# Charge and packing in a minibinder for a Ptychodera flava sulfotransferase

A site that mixes charged side chains, exposed backbone and nonpolar patches poses a problem of desolvation. A binder must displace water from all of them and offer each a suitable partner in return. The target here, a sulfotransferase 1E1-like protein from Ptychodera flava, presents such a site to a helical minibinder of 65 residues.

Target sequence: MAKQSWFFYNRLYFSDAFYNKQLFESQAIDEWDIRPDDIVVVTYPKSGTYWMLKAVSSLKTDLNLILPQTERSVRIDMLYEDDTHLSGSYAERVKAVKKFFHEMPSPRLLYFHLPPQFLPRKWIEGEKKCKVICVSRNPKDVCVSEYLFQKTLGEHGMDFTWDEWVIAFMEGKVRFGSWLENVVGWNRYGLKDNVLHVRFEDMKKDLRSVLATVADFLDCPKTKEELDNVTERCTFTSMRKGQEFYQKYSPFGDGNSSCSEKRHLRKGQVGDWKNHFTVAQNELFDAEITQRAEQHGLKFVYDTSNE

Starting binder sequence: MRREPTPKELVKAYIKSGGDFRDFEFIMKEFYGVEDMGEIDEYFDDAQEMANDVDKGIIELDLDD

Predicted starting complex, target first:
Amino acid sequence: MAKQSWFFYNRLYFSDAFYNKQLFESQAIDEWDIRPDDIVVVTYPKSGTYWMLKAVSSLKTDLNLILPQTERSVRIDMLYEDDTHLSGSYAERVKAVKKFFHEMPSPRLLYFHLPPQFLPRKWIEGEKKCKVICVSRNPKDVCVSEYLFQKTLGEHGMDFTWDEWVIAFMEGKVRFGSWLENVVGWNRYGLKDNVLHVRFEDMKKDLRSVLATVADFLDCPKTKEELDNVTERCTFTSMRKGQEFYQKYSPFGDGNSSCSEKRHLRKGQVGDWKNHFTVAQNELFDAEITQRAEQHGLKFVYDTSNE
Amino acid sequence: MRREPTPKELVKAYIKSGGDFRDFEFIMKEFYGVEDMGEIDEYFDDAQEMANDVDKGIIELDLDD
């Protein structure tokens, strides 16, 4: 069981291992300069953040990317972390993001993991509002993905059972707070012309169609050939530098590894939640999470075999 | 079918990539056979969170061989 302190702010629980309550209360983010041509990808974690960031930067080639570090240092909600006592490489990344963000030339690509009440309203609704791409994933697969991350750590992660995890997830006592509050919060902007909603499962099913929609939303429509090209790049990795890249990035010393073979893995797949939920857990989760999301007009894909 | 990358392997791949998703994607495809972008995205998310947790002292992970 992980030893974490929680604080309650603005209807959500937050771990003080990541966030500082006083920084939320200071509203320092309200002084950040928003630009009308900024693009913000918003996701609850484990919902396709970096896949969409790659897609956007592949579609809109004039972007100035904030992603050279790509780790949490490019995430806007990093501003809510206490940087007065940080040290080492993490502290340097936080300082760099704060400096780099204001110095980046337009247009900028940013991302954010919290519900909309934690962004300045002027970013979404004001005269200088920016474009927001909200990517969401069905909550059962998200719940499993976060659990498997913790259990994959084994002795290095939080010490809890699946049964304990499912309850914590439904209560929002997890690292990034309630999935339901996050997704419902963003859905309030579902009819705004500067907010685009994308489902992770639609990216899996028909990436090309999603990319066409994103391109039109960003005012950079593509020809069929251009769209096919971007779709291919966002499905597969192009080799940049063959043997030199291989030697630089090999995780294996002597090259004796057999790890280069293709794998059929569960992560990132639709419907893996069925391998973890009991019938009773699924019924409770539907009542507390799924059906409440549906009452707010949110529709998710839980199984691709019938589509 | 191959086993999933271990936490140590994911964090080492993240560090080698310098936190760059495109370089991490290359490592996952060429050395672990992970080709699906949704899977790679999820592994990157995991690796990033673990690396940060190690830096913050929330978890301990021995990265030495």

All structures and binding outcomes here are computed predictions, and none comes from an experiment. Each variant is built from the incumbent, the best design so far, and compared with it.

## 1. E35Q and D46M

This variant replaces two acidic binder residues. E35, in a loop, only grazes target T235. D46, in helix 3, forms salt bridges with target K46 and K267 and rests against F149.

Predicted affinity falls sharply, and the starting design remains the incumbent. The variant cannot be placed reliably on the target. Leaving two lysines without the aspartate's charge is the likelier cause, although the paired replacements cannot be judged separately.

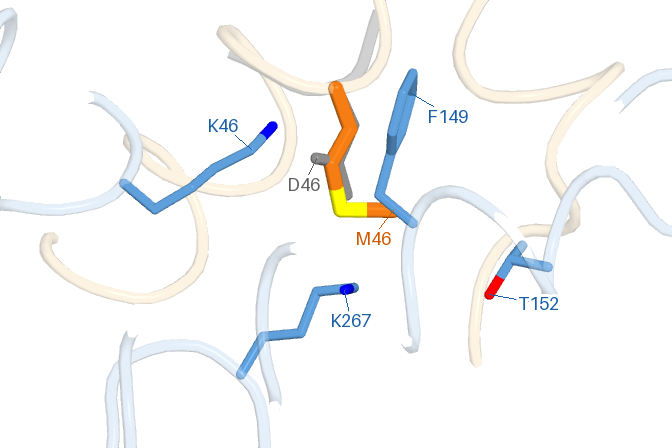
D46M is overlaid on the incumbent's pose, with the old side chain gray, the new one orange and target K46, F149, T152 and K267 blue. In every panel, a dashed line is a polar contact in that particular model; the text follows the consensus of the predictions, so the two can differ.

## 2. K56F

Binder K56, at the end of helix 3, pairs with target E81 and lies against Y90. Phenylalanine offers an aromatic ring in place of the charged chain.

The replacement is predicted to be deleterious and is dropped. No dependable binding geometry emerges, but a reasonable inference is that any packing by the ring fails to repay the lost salt bridge.

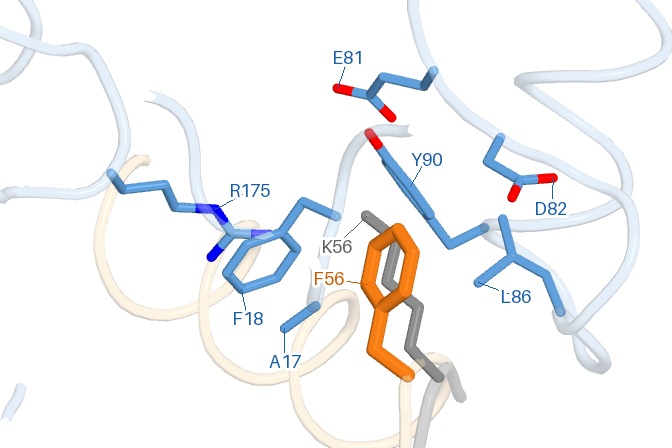
K56F is shown with target residues including F18, E81 and Y90.

## 3. D41I

In binder helix 3, D41 hydrogen-bonds to the backbone of target G48, T49, Y50 and W51, and packs against that stretch. Isoleucine makes the position branched and nonpolar.

A large fall in predicted affinity leaves D41 in place, and the variant's position on the target is unresolved. This stretch begins a target helix, where backbone NH groups typically welcome an anion. Isoleucine would probably cover those groups without satisfying them.

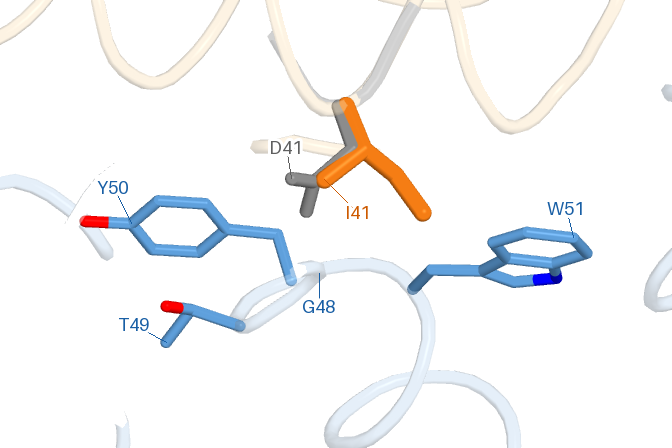
D41I is superimposed on the incumbent's pose beside target G48, T49, Y50 and W51.

## 4. F21Y

The ring of binder F21, in helix 2, lies against target Y50 and K54. Tyrosine adds a hydroxyl at its tip.

Predicted affinity falls, so F21 stays. The modelled complex is too uncertain to supply new contacts. The hydroxyl may lack either room or a hydrogen-bond partner.

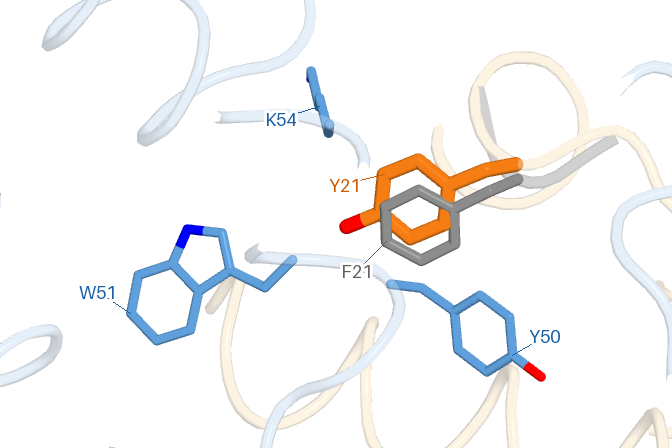
F21Y is drawn on the incumbent's pose with target Y50, W51 and K54.

## 5. D41T

Threonine now replaces binder D41, the partner of the target backbone from G48 to W51. It is small and polar, and can form hydrogen bonds.

This is predicted to be strongly deleterious, and the incumbent stands. No reliable complex results. Taken with D41I, the outcome suggests that the site calls for the charge and shape of aspartate, for which a neutral, branched side chain is a poor substitute.

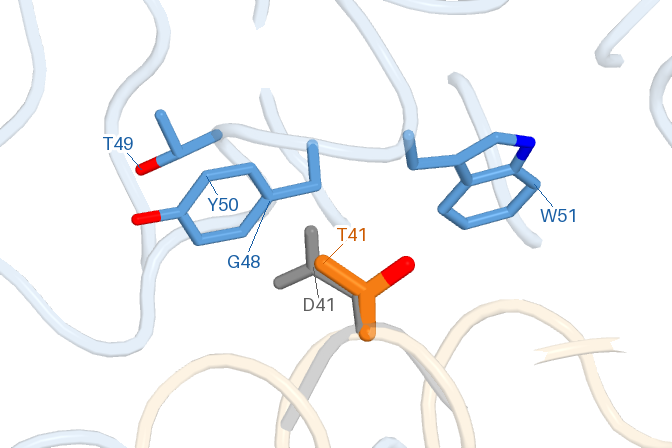
D41T is laid over the incumbent's pose next to target G48 through W51.

## 6. G33L

Binder G33 lies in the loop between helices 2 and 3 and has no persistent contact with the target. Leucine gives it a sizeable nonpolar side chain.

The replacement is predicted to be neutral and is not carried forward. L33 meets target C259, and binder R22 gains a hydrogen bond to target S58. These added contacts bring no evident benefit, perhaps because restricting the loop has an offsetting cost.

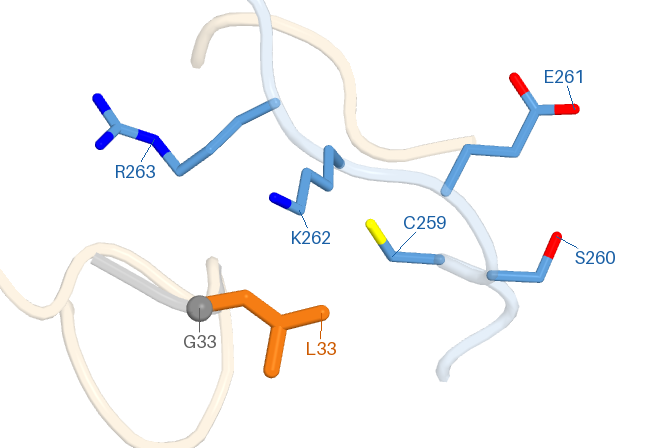
G33L appears beside the target segment from C259 to R263.

## 7. E4D and K56E

Binder E4, in the opening loop, brushes target R263, L265 and R266 and is shortened to aspartate. Binder K56, which pairs with target E81 and touches Y90, has its charge reversed.

Predicted affinity falls, and neither replacement is kept. The bound arrangement is uncertain. Loss of the E81 salt bridge would fit both this variant and K56F, and glutamate may add repulsion, but E4D could also contribute.

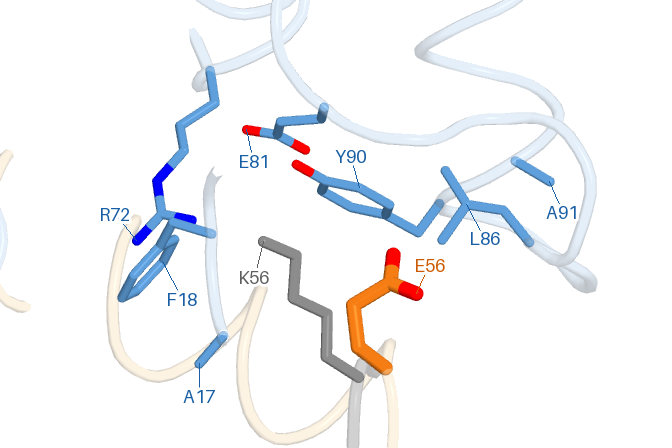
K56E is overlaid on the incumbent's pose among target residues including R72, E81 and Y90.

## 8. G33I

The binder's loop residue G33, which has no steady target partner, becomes isoleucine.

The change is predicted to be deleterious, so glycine remains. There is no trustworthy complex to inspect. Since leucine has the same volume and is tolerated, the likely difficulty is shape: isoleucine branches at the beta carbon and constrains the backbone more.

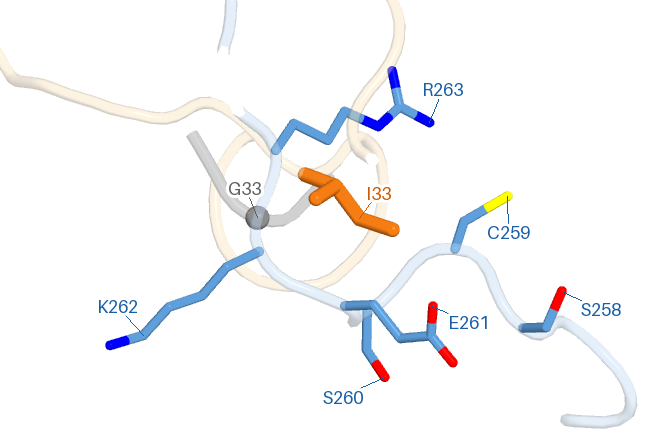
G33I is placed on the incumbent's pose alongside target S258 through R263.

## 9. K16S and D36T

Binder K16, in helix 1, lies along target Y249 and hydrogen-bonds to the backbone of S250. Binder D36, in the loop before helix 3, forms a salt bridge with target K204. Both become small, neutral residues.

Predicted affinity drops steeply, and the pair is discarded. The variant finds no well-defined placement. Serine probably lacks lysine's reach, and threonine cannot form the salt bridge, but the share of each is unknown.

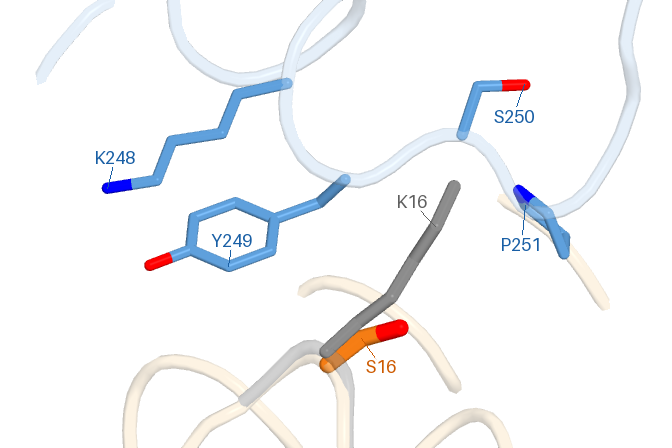
K16S is superimposed on the incumbent's pose near target K248, Y249, S250 and P251.

## 10. G38E

Near the start of binder helix 3, G38 makes only glancing contact with target W51, F200 and G268. Glutamate adds both bulk and charge.

The replacement is predicted to be highly deleterious, and G38 is retained. Although the new contacts cannot be established, crowding is plausible. A glycine that touches little may be what allows a helix to approach closely.

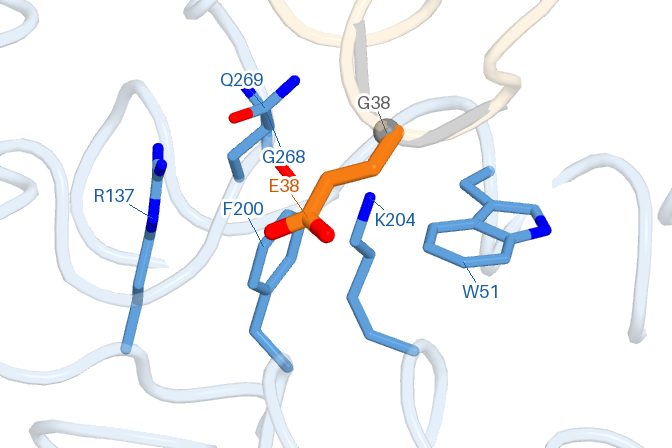
G38E is drawn on the incumbent's pose with target residues including W51, F200 and G268.

## 11. Y43S and D46I

Both replacements lie in binder helix 3. Y43 rests on target L265 and K267, while D46 pairs with target K46 and K267 and touches F149.

Predicted affinity falls a long way, leaving the incumbent unchanged. No credible binding geometry is obtained. The variant presumably loses both aromatic packing and charge pairing. The resemblance to variant 1 implicates D46, though neither variant isolates it.

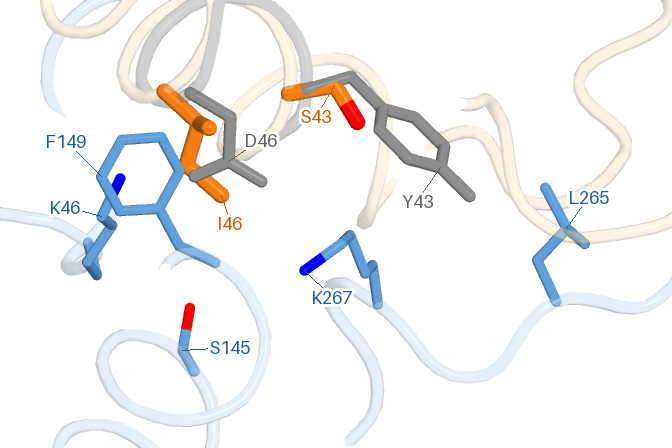
Y43S and D46I are overlaid on the incumbent's pose with target K46, S145, F149, L265 and K267.

## 12. D45E

Binder D45, in helix 3, hydrogen-bonds to the backbone of target K46 and packs against K46 and Y50. Glutamate carries the same charge one methylene farther out.

Predicted affinity rises, and this variant becomes the incumbent. E45 keeps the backbone hydrogen bond and the contact with target Y50, while adding packing against P45 and a salt bridge with K46. Elsewhere, binder R22 gains a hydrogen bond to target S58, and binder I59 loses contact with target H156. The longer side chain probably lets the acid fit this part of the site more fully.

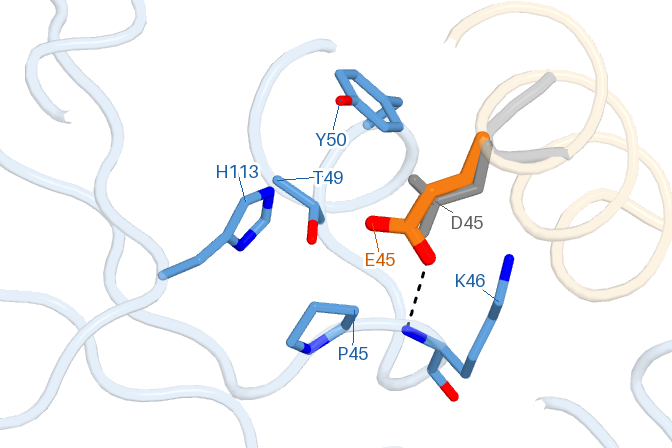
D45E is shown with target P45, K46, T49, Y50 and H113.

## 13. D20W

In the new incumbent, binder D20, in the loop before helix 2, lies against target R72 and forms a salt bridge with it. Tryptophan substitutes a large, uncharged ring system.

The effect is predicted to be severely deleterious, and D20 stays. The variant's binding mode is undetermined. Tryptophan can stack on arginine, but here the lost charge or the added bulk seems to dominate.

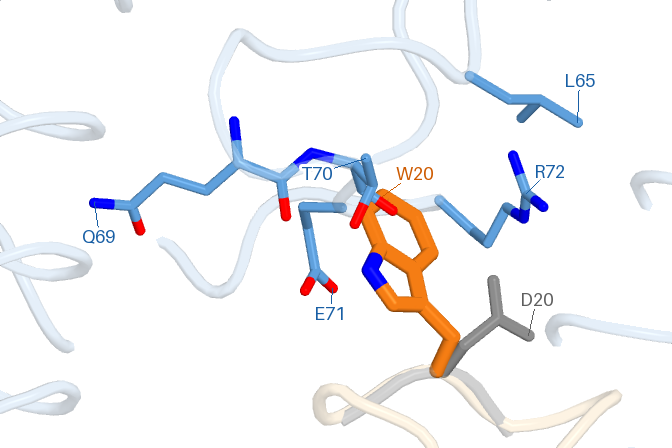
D20W is laid over the incumbent's pose near target L65 and Q69 through R72.

## 14. F26V and K29R

In binder helix 2, F26 packs against target M239, F245 and Y249, and K29 skims target T235, F236 and T237. The first replacement shrinks a nonpolar side chain, and the second preserves a positive charge.

Together they are predicted to be beneficial, and both join D45E in the incumbent. V26 keeps target M239 and F245 and exchanges Y249 for T237, which R29 touches only lightly. Binder M1 reaches target L265, and binder I59 shifts from target L153 to H156. Valine may let the helix settle more comfortably, but neither replacement can be credited alone.

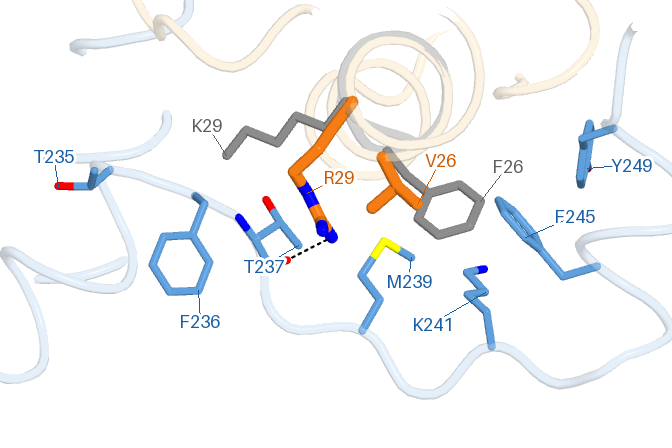
F26V and K29R appear with target residues including T235, T237, M239, F245 and Y249.

## 15. D41T

Threonine replaces binder D41 in the incumbent carrying F26V, K29R and D45E. The aspartate here still hydrogen-bonds to the target backbone from G48 to W51.

Predicted affinity falls sharply, and the replacement is rejected. T41 keeps hydrogen bonds to the backbone of target Y50 and W51 but loses those to G48 and T49, and it packs only against W51. Among other shifts, binder R2 approaches the like charge of target R266, and binder R22 loses contacts with target K54 and S57. The model supports the inference that a hydroxyl does only part of the carboxylate's work.

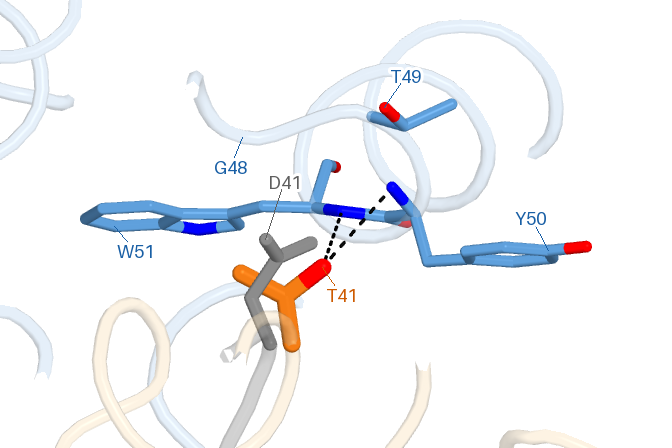
D41T is shown against target G48, T49, Y50 and W51.

## 16. D53L

Binder D53, late in helix 3, forms a salt bridge with target R175. Leucine has a similar branching pattern but is nonpolar.

Predicted affinity rises, and L53 is carried forward. It packs against target F18 and L153. Binder Y43 gains contact with target L265 as binder M1 loses it, binder E49 loses a salt bridge with target R75, and binder I58 leaves target F18. Nonpolar burial appears to be worth more here than the original ion pair, perhaps because target R175 still has binder E49 as a partner.

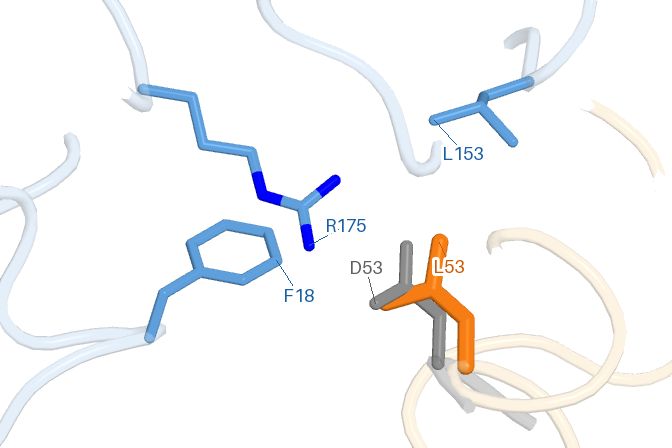
D53L is drawn with target F18, L153 and R175.

## The resulting design

The best design overall carries F26V, K29R, D45E and D53L. Its predicted affinity is far above that of the start, and its interface is modelled with confidence.

Final binder sequence: MRREPTPKELVKAYIKSGGDFRDFEVIMREFYGVEDMGEIDEYFEDAQEMANLVDKGIIELDLDD

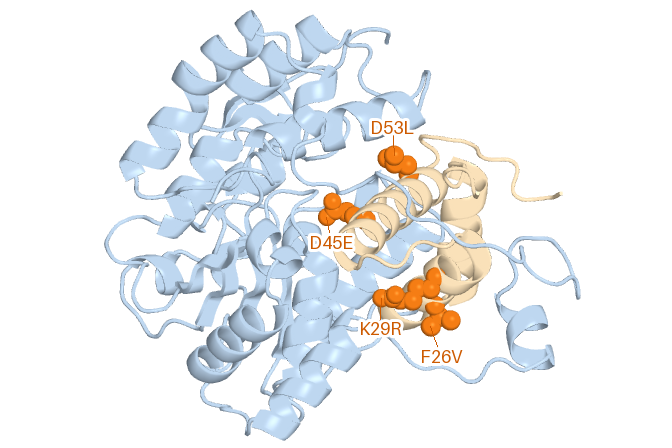
The whole final complex has the target in pale blue and the binder in pale orange, with orange spheres marking side chains that differ from the start.

## What this target wants from a binder

The predictions favor an acidic helix 3. The clearest preference is for aspartate at binder position 41, facing the target backbone from G48 to W51. Around it, binder E42 pairs with target R137 and K267, and binder D46 with target K46 and K267, although E42 is never varied and D46 changes only alongside other residues. Glutamate is preferred to aspartate at binder position 45, where its packing and backbone hydrogen bond persist in the final model even though its salt bridge does not.

Nonpolar side chains are favored on the flanks: phenylalanine at binder position 21 against target Y50 and K54, and leucine at 53 against target F18 and L153. Binder V26, supported only together with R29, covers target M239 and F245. Farther out, the predictions favor keeping binder K56 opposite target E81, along with binder D20 and, as a pair, K16 and D36.

They disfavor neutral replacements for the central acids, glutamate in place of binder G38, isoleucine at binder position 33 and a hydroxyl on binder F21. A salt bridge appears most safely traded for packing where nonpolar neighbors are within reach and the target's charge keeps another partner.